User: A serine flanked by aspartate and leucine, the usual cofactor attachment point of carrier domains, marks this site. My target is a carrier domain-containing protein from an Acidobacteriota bacterium.

Target: MDRDQALRLVYDAIDVVNHQLPASRRLAKSLDTVIVGPYGSLDSLGLINFVITLEERVTDALTVPVELLDSTALIEEESPFRTVDTLTCFLETLDGPTAEDAEDAEVQP

Starting minibinder: SDLILYFIIGFAKVLRKNPNMTVEDFEKVAEEFVKAFEKELKKLGIDEETIKEEAEELYRVMRFQFERFEELRNR

Backbone model:
Amino acid sequence: MDRDQALRLVYDAIDVVNHQLPASRRLAKSLDTVIVGPYGSLDSLGLINFVITLEERVTDALTVPVELLDSTALIEEESPFRTVDTLTCFLETLDGPTAEDAEDAEVQP
Amino acid sequence: SDLILYFIIGFAKVLRKNPNMTVEDFEKVAEEFVKAFEKELKKLGIDEETIKEEAEELYRVMRFQFERFEELRNR
């Protein structure tokens, strides 16, 4: 998906989780906002709500099932879920037909 | 490094495979997940107070996942 669409989906998921957070713990809509990390505002419950919401929005946008919660990337040190920026970049790679371009490795003997 | 996320992801897979899970089914599965999680934490030498807190967190997250999946299904 293009970057503007990806960012919009991330911000929409932030809005959903913020509705369930006290004002002092709400996420800012900024590329620098930490989602998973040492200064992140989300606990495990908030993170899962965010990921499930985003997964639904991305699935609707791409019209193909996307399973973000089933990804071990959530628990890795260099998780694409670290910030809004890294997550937006990650979503750009998830386009079904377009994402196959990333496997366009040319094998030349 | 957070064992709880592995269990949370595992439960999400169970929810997807069992779209008709009732609340009664959820309570049974969630109890089994919590017990397995506590057992793994004990193997790692985690103190009892931390185990109790982590088990409560896992249960709350699994309940939230269950309720969200039901809500999405009902549209």

Reply: All structures and binding changes here are computed, with none measured in the lab. Substituted residues are the binder's, and their contact partners are the target's.

User: Binder L5 and Y6 touch I75, V61 touches L45 and I48, and F64 touches Q20, L45 and N49. Assume L to I at position 5, Y to R at 6, V to E at 61 and F to I at 64. Is binding predicted to drop?

Reply: Yes, it is predicted to drop, and no reliable pose emerges. Charge beside hydrophobic L45 and I48 may hurt, though no substitution is isolated.

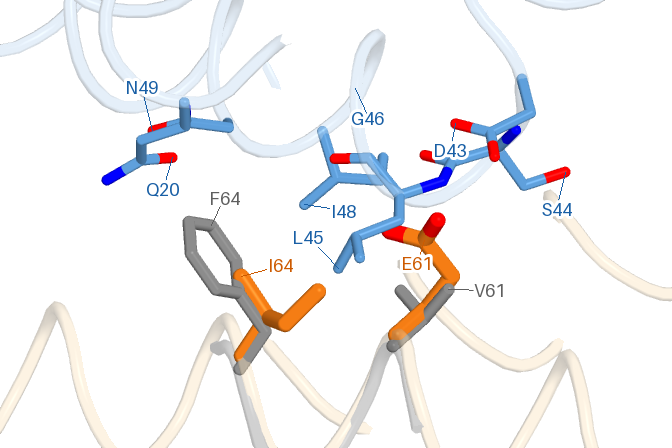
Binder positions 61 (V to E) and 64 (F to I) near target L45, I48 and N49, overlaid on the earlier pose, with old side chains gray, new orange and target blue. Each close-up shows one of several predicted models, with close polar atoms joined by dashes; the description keeps to bonds found in a majority of the models.

User: Binder R68 hydrogen-bonds to T53. Is the design improved by R to G at 68 with F to Y at 64?

Reply: It appears not; predicted binding worsens and the pose is uncertain. Glycine cannot make that bond and may loosen the helix.

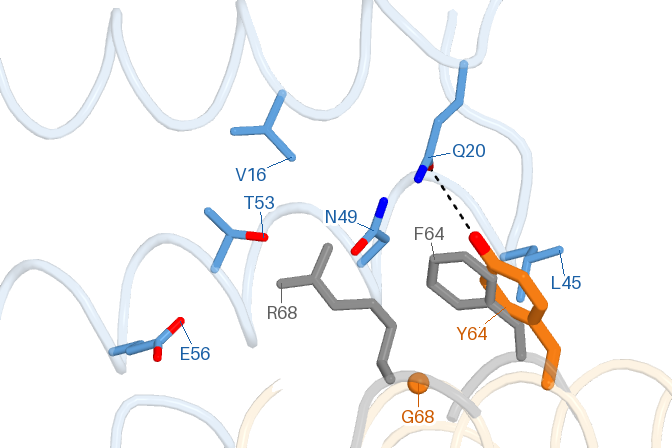
F to Y at 64 and R to G at 68, near target L45, N49 and T53.

User: Binder Q65 rests against I48 and I52. Should Q to M at 65 bind worse?

Reply: No, it is predicted to bind better and becomes the incumbent, the best design so far. Methionine touches I48, probably suiting that nonpolar surface better than an amide.

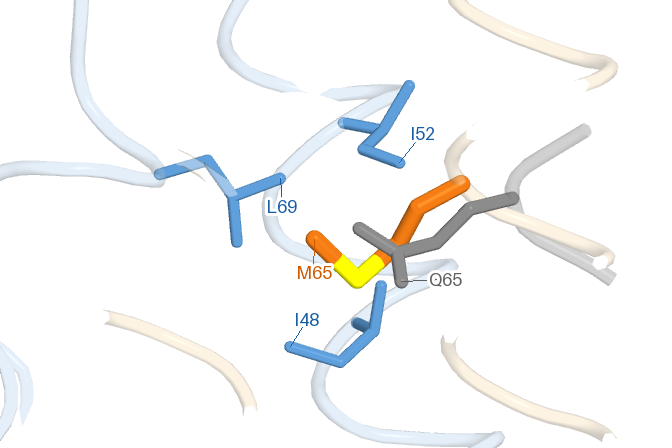
Q to M at 65, near target I48 and I52.

User: Binder I9 touches D70, L74 and I75, L72 touches E56, and D2 and E67 lack steady partners. Is a variant with D to N at 2, I to Q at 9, E to D at 67 and L to M at 72 stronger or weaker?

Reply: Stronger, by prediction, so all four carry forward. Binder Q9 hydrogen-bonds to the backbone of L69 and S71, and M72 adds contact with I52. Satisfying exposed loop backbone plausibly helps, but credit cannot be divided.

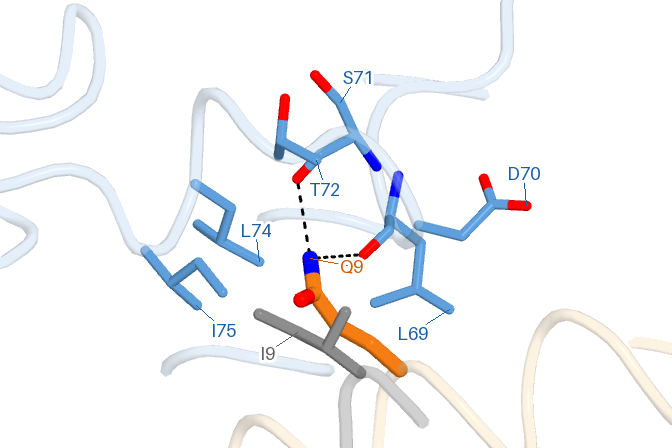
I to Q at 9, near target L69, D70 and S71.

User: Binder R16 forms salt bridges with E55 and D70, and R75 with E56. Assume R to A at 16 and R to H at 75. Does predicted binding drop?

Reply: Yes, it drops. Neither replacement holds a contact, suggesting these target acids favor positive partners.

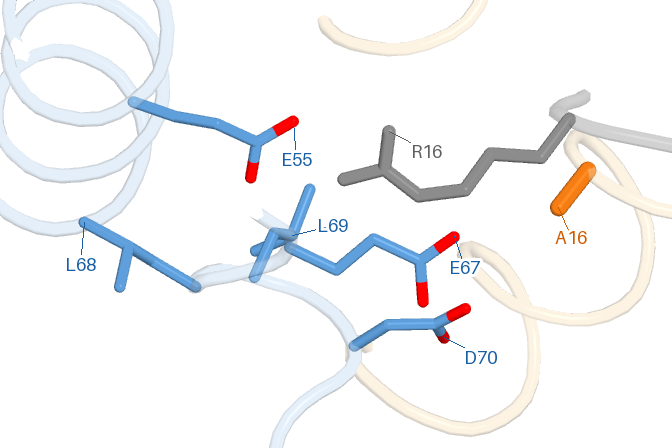
R to A at 16, near target E55 and D70.

User: Besides R16's bridges, binder L5 touches L47 and I75, F64 touches L45 and N49, and M72 touches I52 and E56. Do L to F at 5, R to M at 16, F to H at 64 and M to A at 72 improve things?

Reply: It appears not; predicted binding worsens sharply, without a dependable pose. Lost charge and altered packing could both contribute.

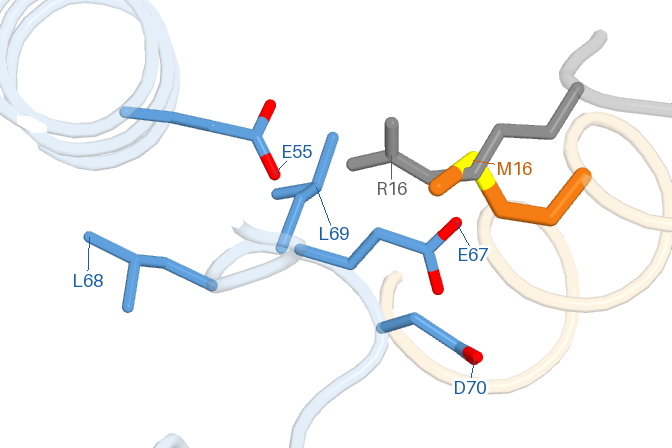
R to M at 16, near target E55 and D70.

User: Binder Q9 bonds to the loop backbone, and V61 touches S44, L45 and I48. Should Q to H at 9 with V to D at 61 bind worse?

Reply: Yes, worse than the incumbent in the prediction. Histidine bonds to L69 but not S71, aspartate touches only L45, and binder R16 loses D70. Hydrophobic surface probably suits an acid poorly.

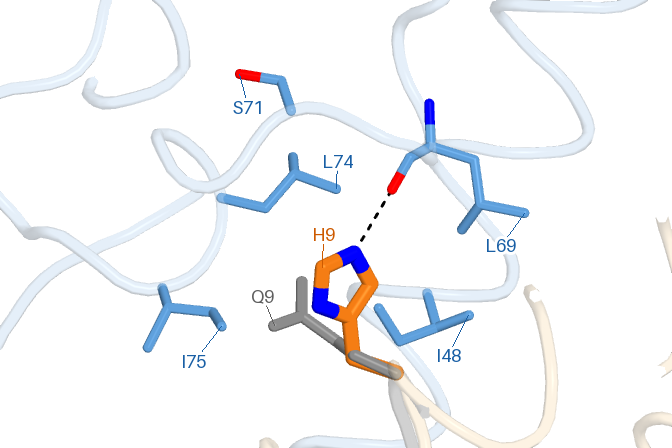
Q to H at 9, near target L69 and S71, with the old binder overlaid on the new pose.

User: Binder V61 and F64 both lean on L45. Would V to I at 61 with F to D at 64 be stronger or weaker?

Reply: Much weaker, by prediction, with no trustworthy pose. Trading a ring for a charge is the likelier cause, though isoleucine is not tested alone.

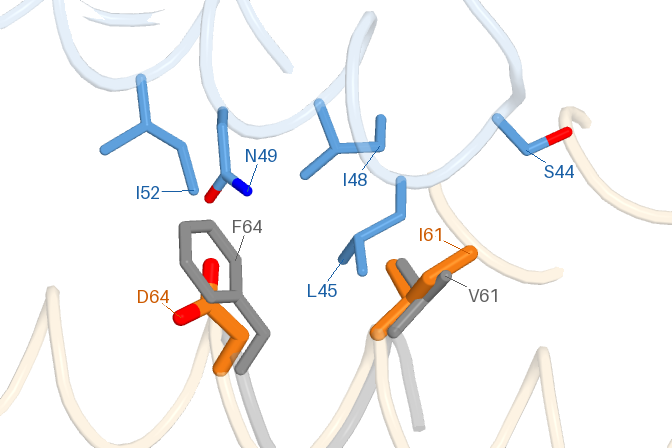
V to I at 61 and F to D at 64, near target L45, I48 and N49.

User: Binder Y6 touches I75, Q9 holds the loop, E57 lies near like-charged D43, and R68 engages N49, I52 and E56. Assume Y to G at 6, Q to H at 9, E to G at 57 and R to Y at 68. Is binding predicted to drop?

Reply: Yes, steeply. The glycines make no steady contact, histidine bonds to D70's backbone instead, and tyrosine keeps only I52. The lost E56 salt bridge and floppier helices may both matter.

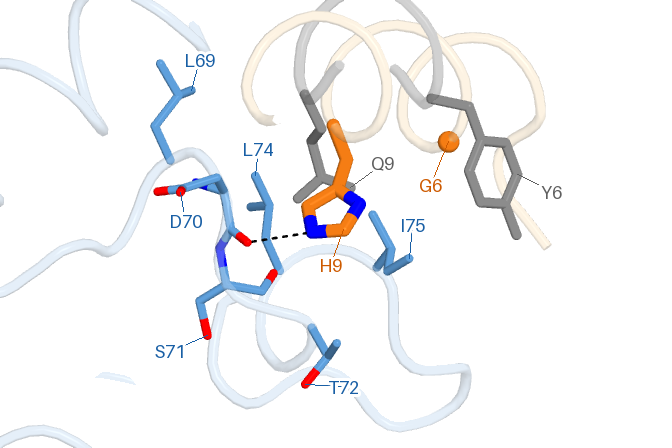
Q to H at 9 and Y to G at 6, near target D70 and I75.

User: Binder A12 touches L69, and R16 pairs with E55 and D70. Is the design improved by A to S at 12 and R to K at 16?

Reply: It appears so; predicted binding rises, giving a new incumbent. Serine keeps L69 and hydrogen-bonds to D70, while lysine retains the D70 salt bridge. Together they probably complement that acid better.

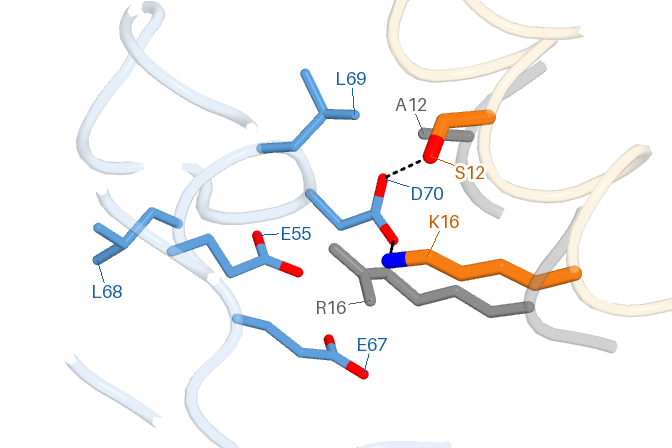
A to S at 12 and R to K at 16, near target L69 and D70.

User: Binder Y6 now has no steady partner. Should Y to Q at 6 bind worse?

Reply: No, predicted binding is about the same, so the incumbent stays. Glutamine only grazes I75, suggesting a peripheral position.

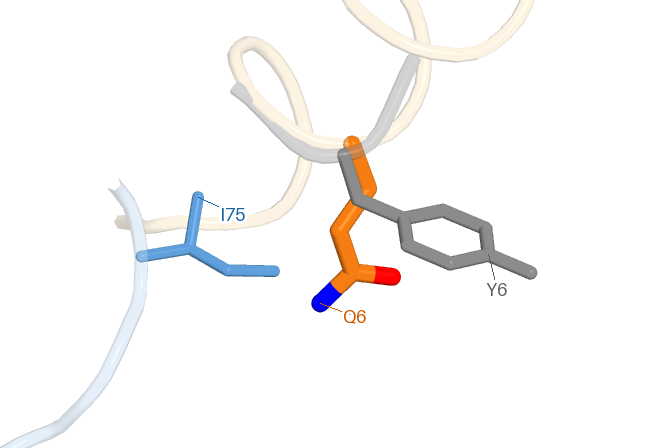
Y to Q at 6, near target I75.

User: Binder E49 has no lasting contact. Would E to K at 49 be stronger or weaker?

Reply: Neither; it is predicted to be equivalent and is not kept. Lysine also finds no partner, presumably lying too far away.

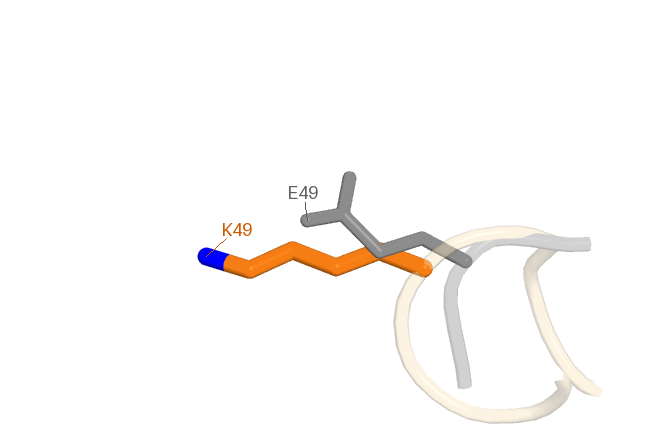
E to K at 49, with no target residue close enough to show.

User: Binder F66 also lacks a partner. Assume F to Y at 66. Does binding drop?

Reply: No, it is predicted to stay level, and the incumbent stands. The added hydroxyl reaches nothing on the target.

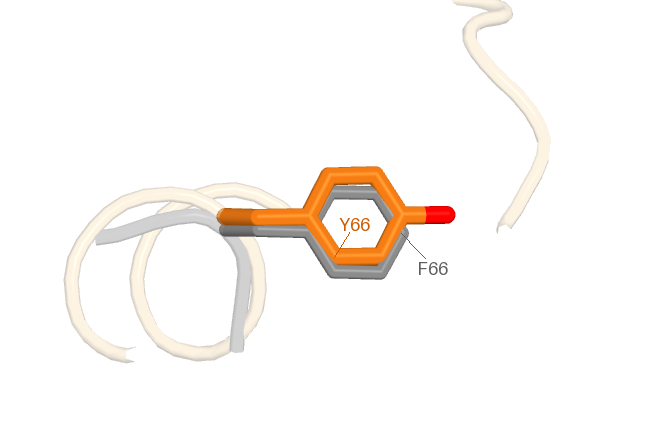
F to Y at 66, with no target residue nearby.

User: Binder I8 touches I48, while V23 is off the interface. Do I to L at 8 and V to E at 23 improve things?

Reply: It appears not; predicted binding holds steady, so neither is kept. Leucine still meets I48, which seems to accept either shape, and glutamate stays out of contact.

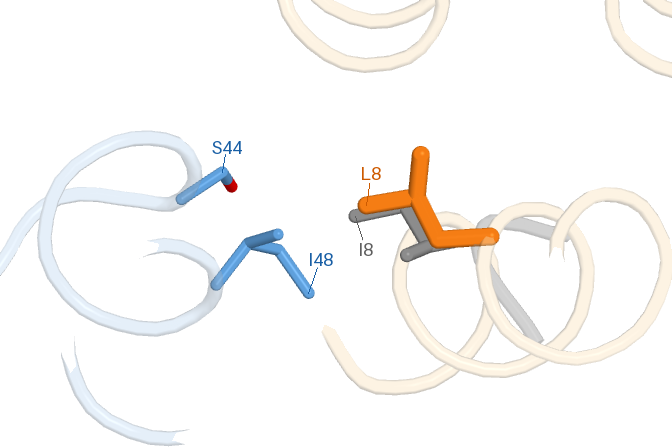
I to L at 8, near target S44 and I48.

User: Binder M65 sits against I48. Should M to G at 65 bind worse?

Reply: Yes, far worse than the incumbent, by prediction. The contact disappears, probably leaving a gap and a less stable helix.

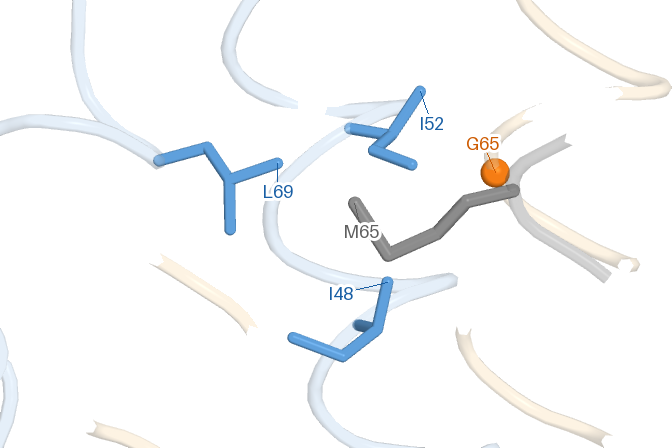
M to G at 65, near target I48 and I52.

User: Binder G10 and M62 make no steady contact. Would G to A at 10 with M to Q at 62 be stronger or weaker?

Reply: Stronger, the prediction says, and both are kept. Neither engages the target, though binder K13 gains D70 and F64 gains I48. Alanine may steady the helix, but these positions' contacts do not explain the gain.

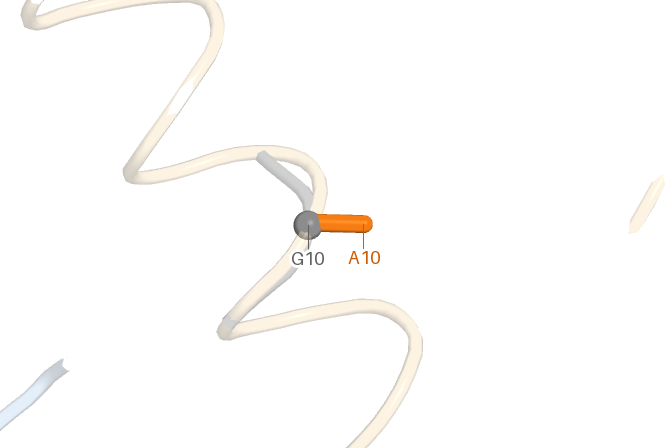
G to A at 10, with no target residue nearby.

User: Which design is best overall?

Reply: That last variant, predicted to bind far better than the start, with a confidently modelled interface.

Final binder: SNLILYFIQAFSKVLKKNPNMTVEDFEKVAEEFVKAFEKELKKLGIDEETIKEEAEELYRVQRFMFDRFEEMRNR

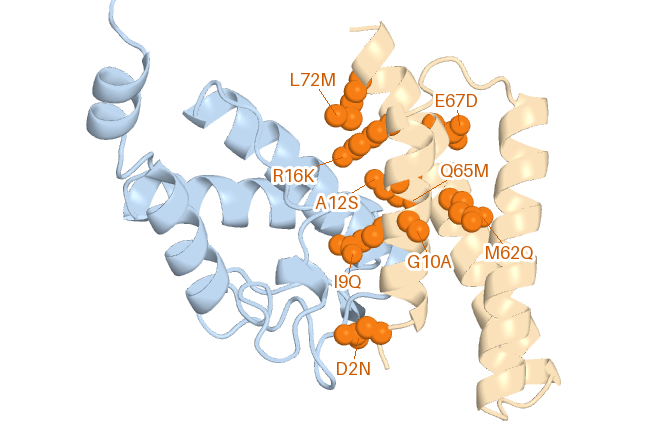
The final complex, target pale blue and binder pale orange, with changed side chains as orange spheres.

User: What does this target want?

Reply: The predictions favor nonpolar binder side chains at 8, 61, 64 and 65 around target I48, with L5 against L47 and I75. Methionine at 65 has the clearest individual support.

Around that patch they favor polar partners: binder Q9 for the backbone of L69 and S71, S12 for D70, a positive residue at 16 for E55 and D70, and R68 for E56. Binder E57 also hydrogen-bonds to S44.

They disfavor glycine at 65 and, judging from combined substitutions, acids at 61 or 64, histidine at 9, and losing the charge at 16 or 68.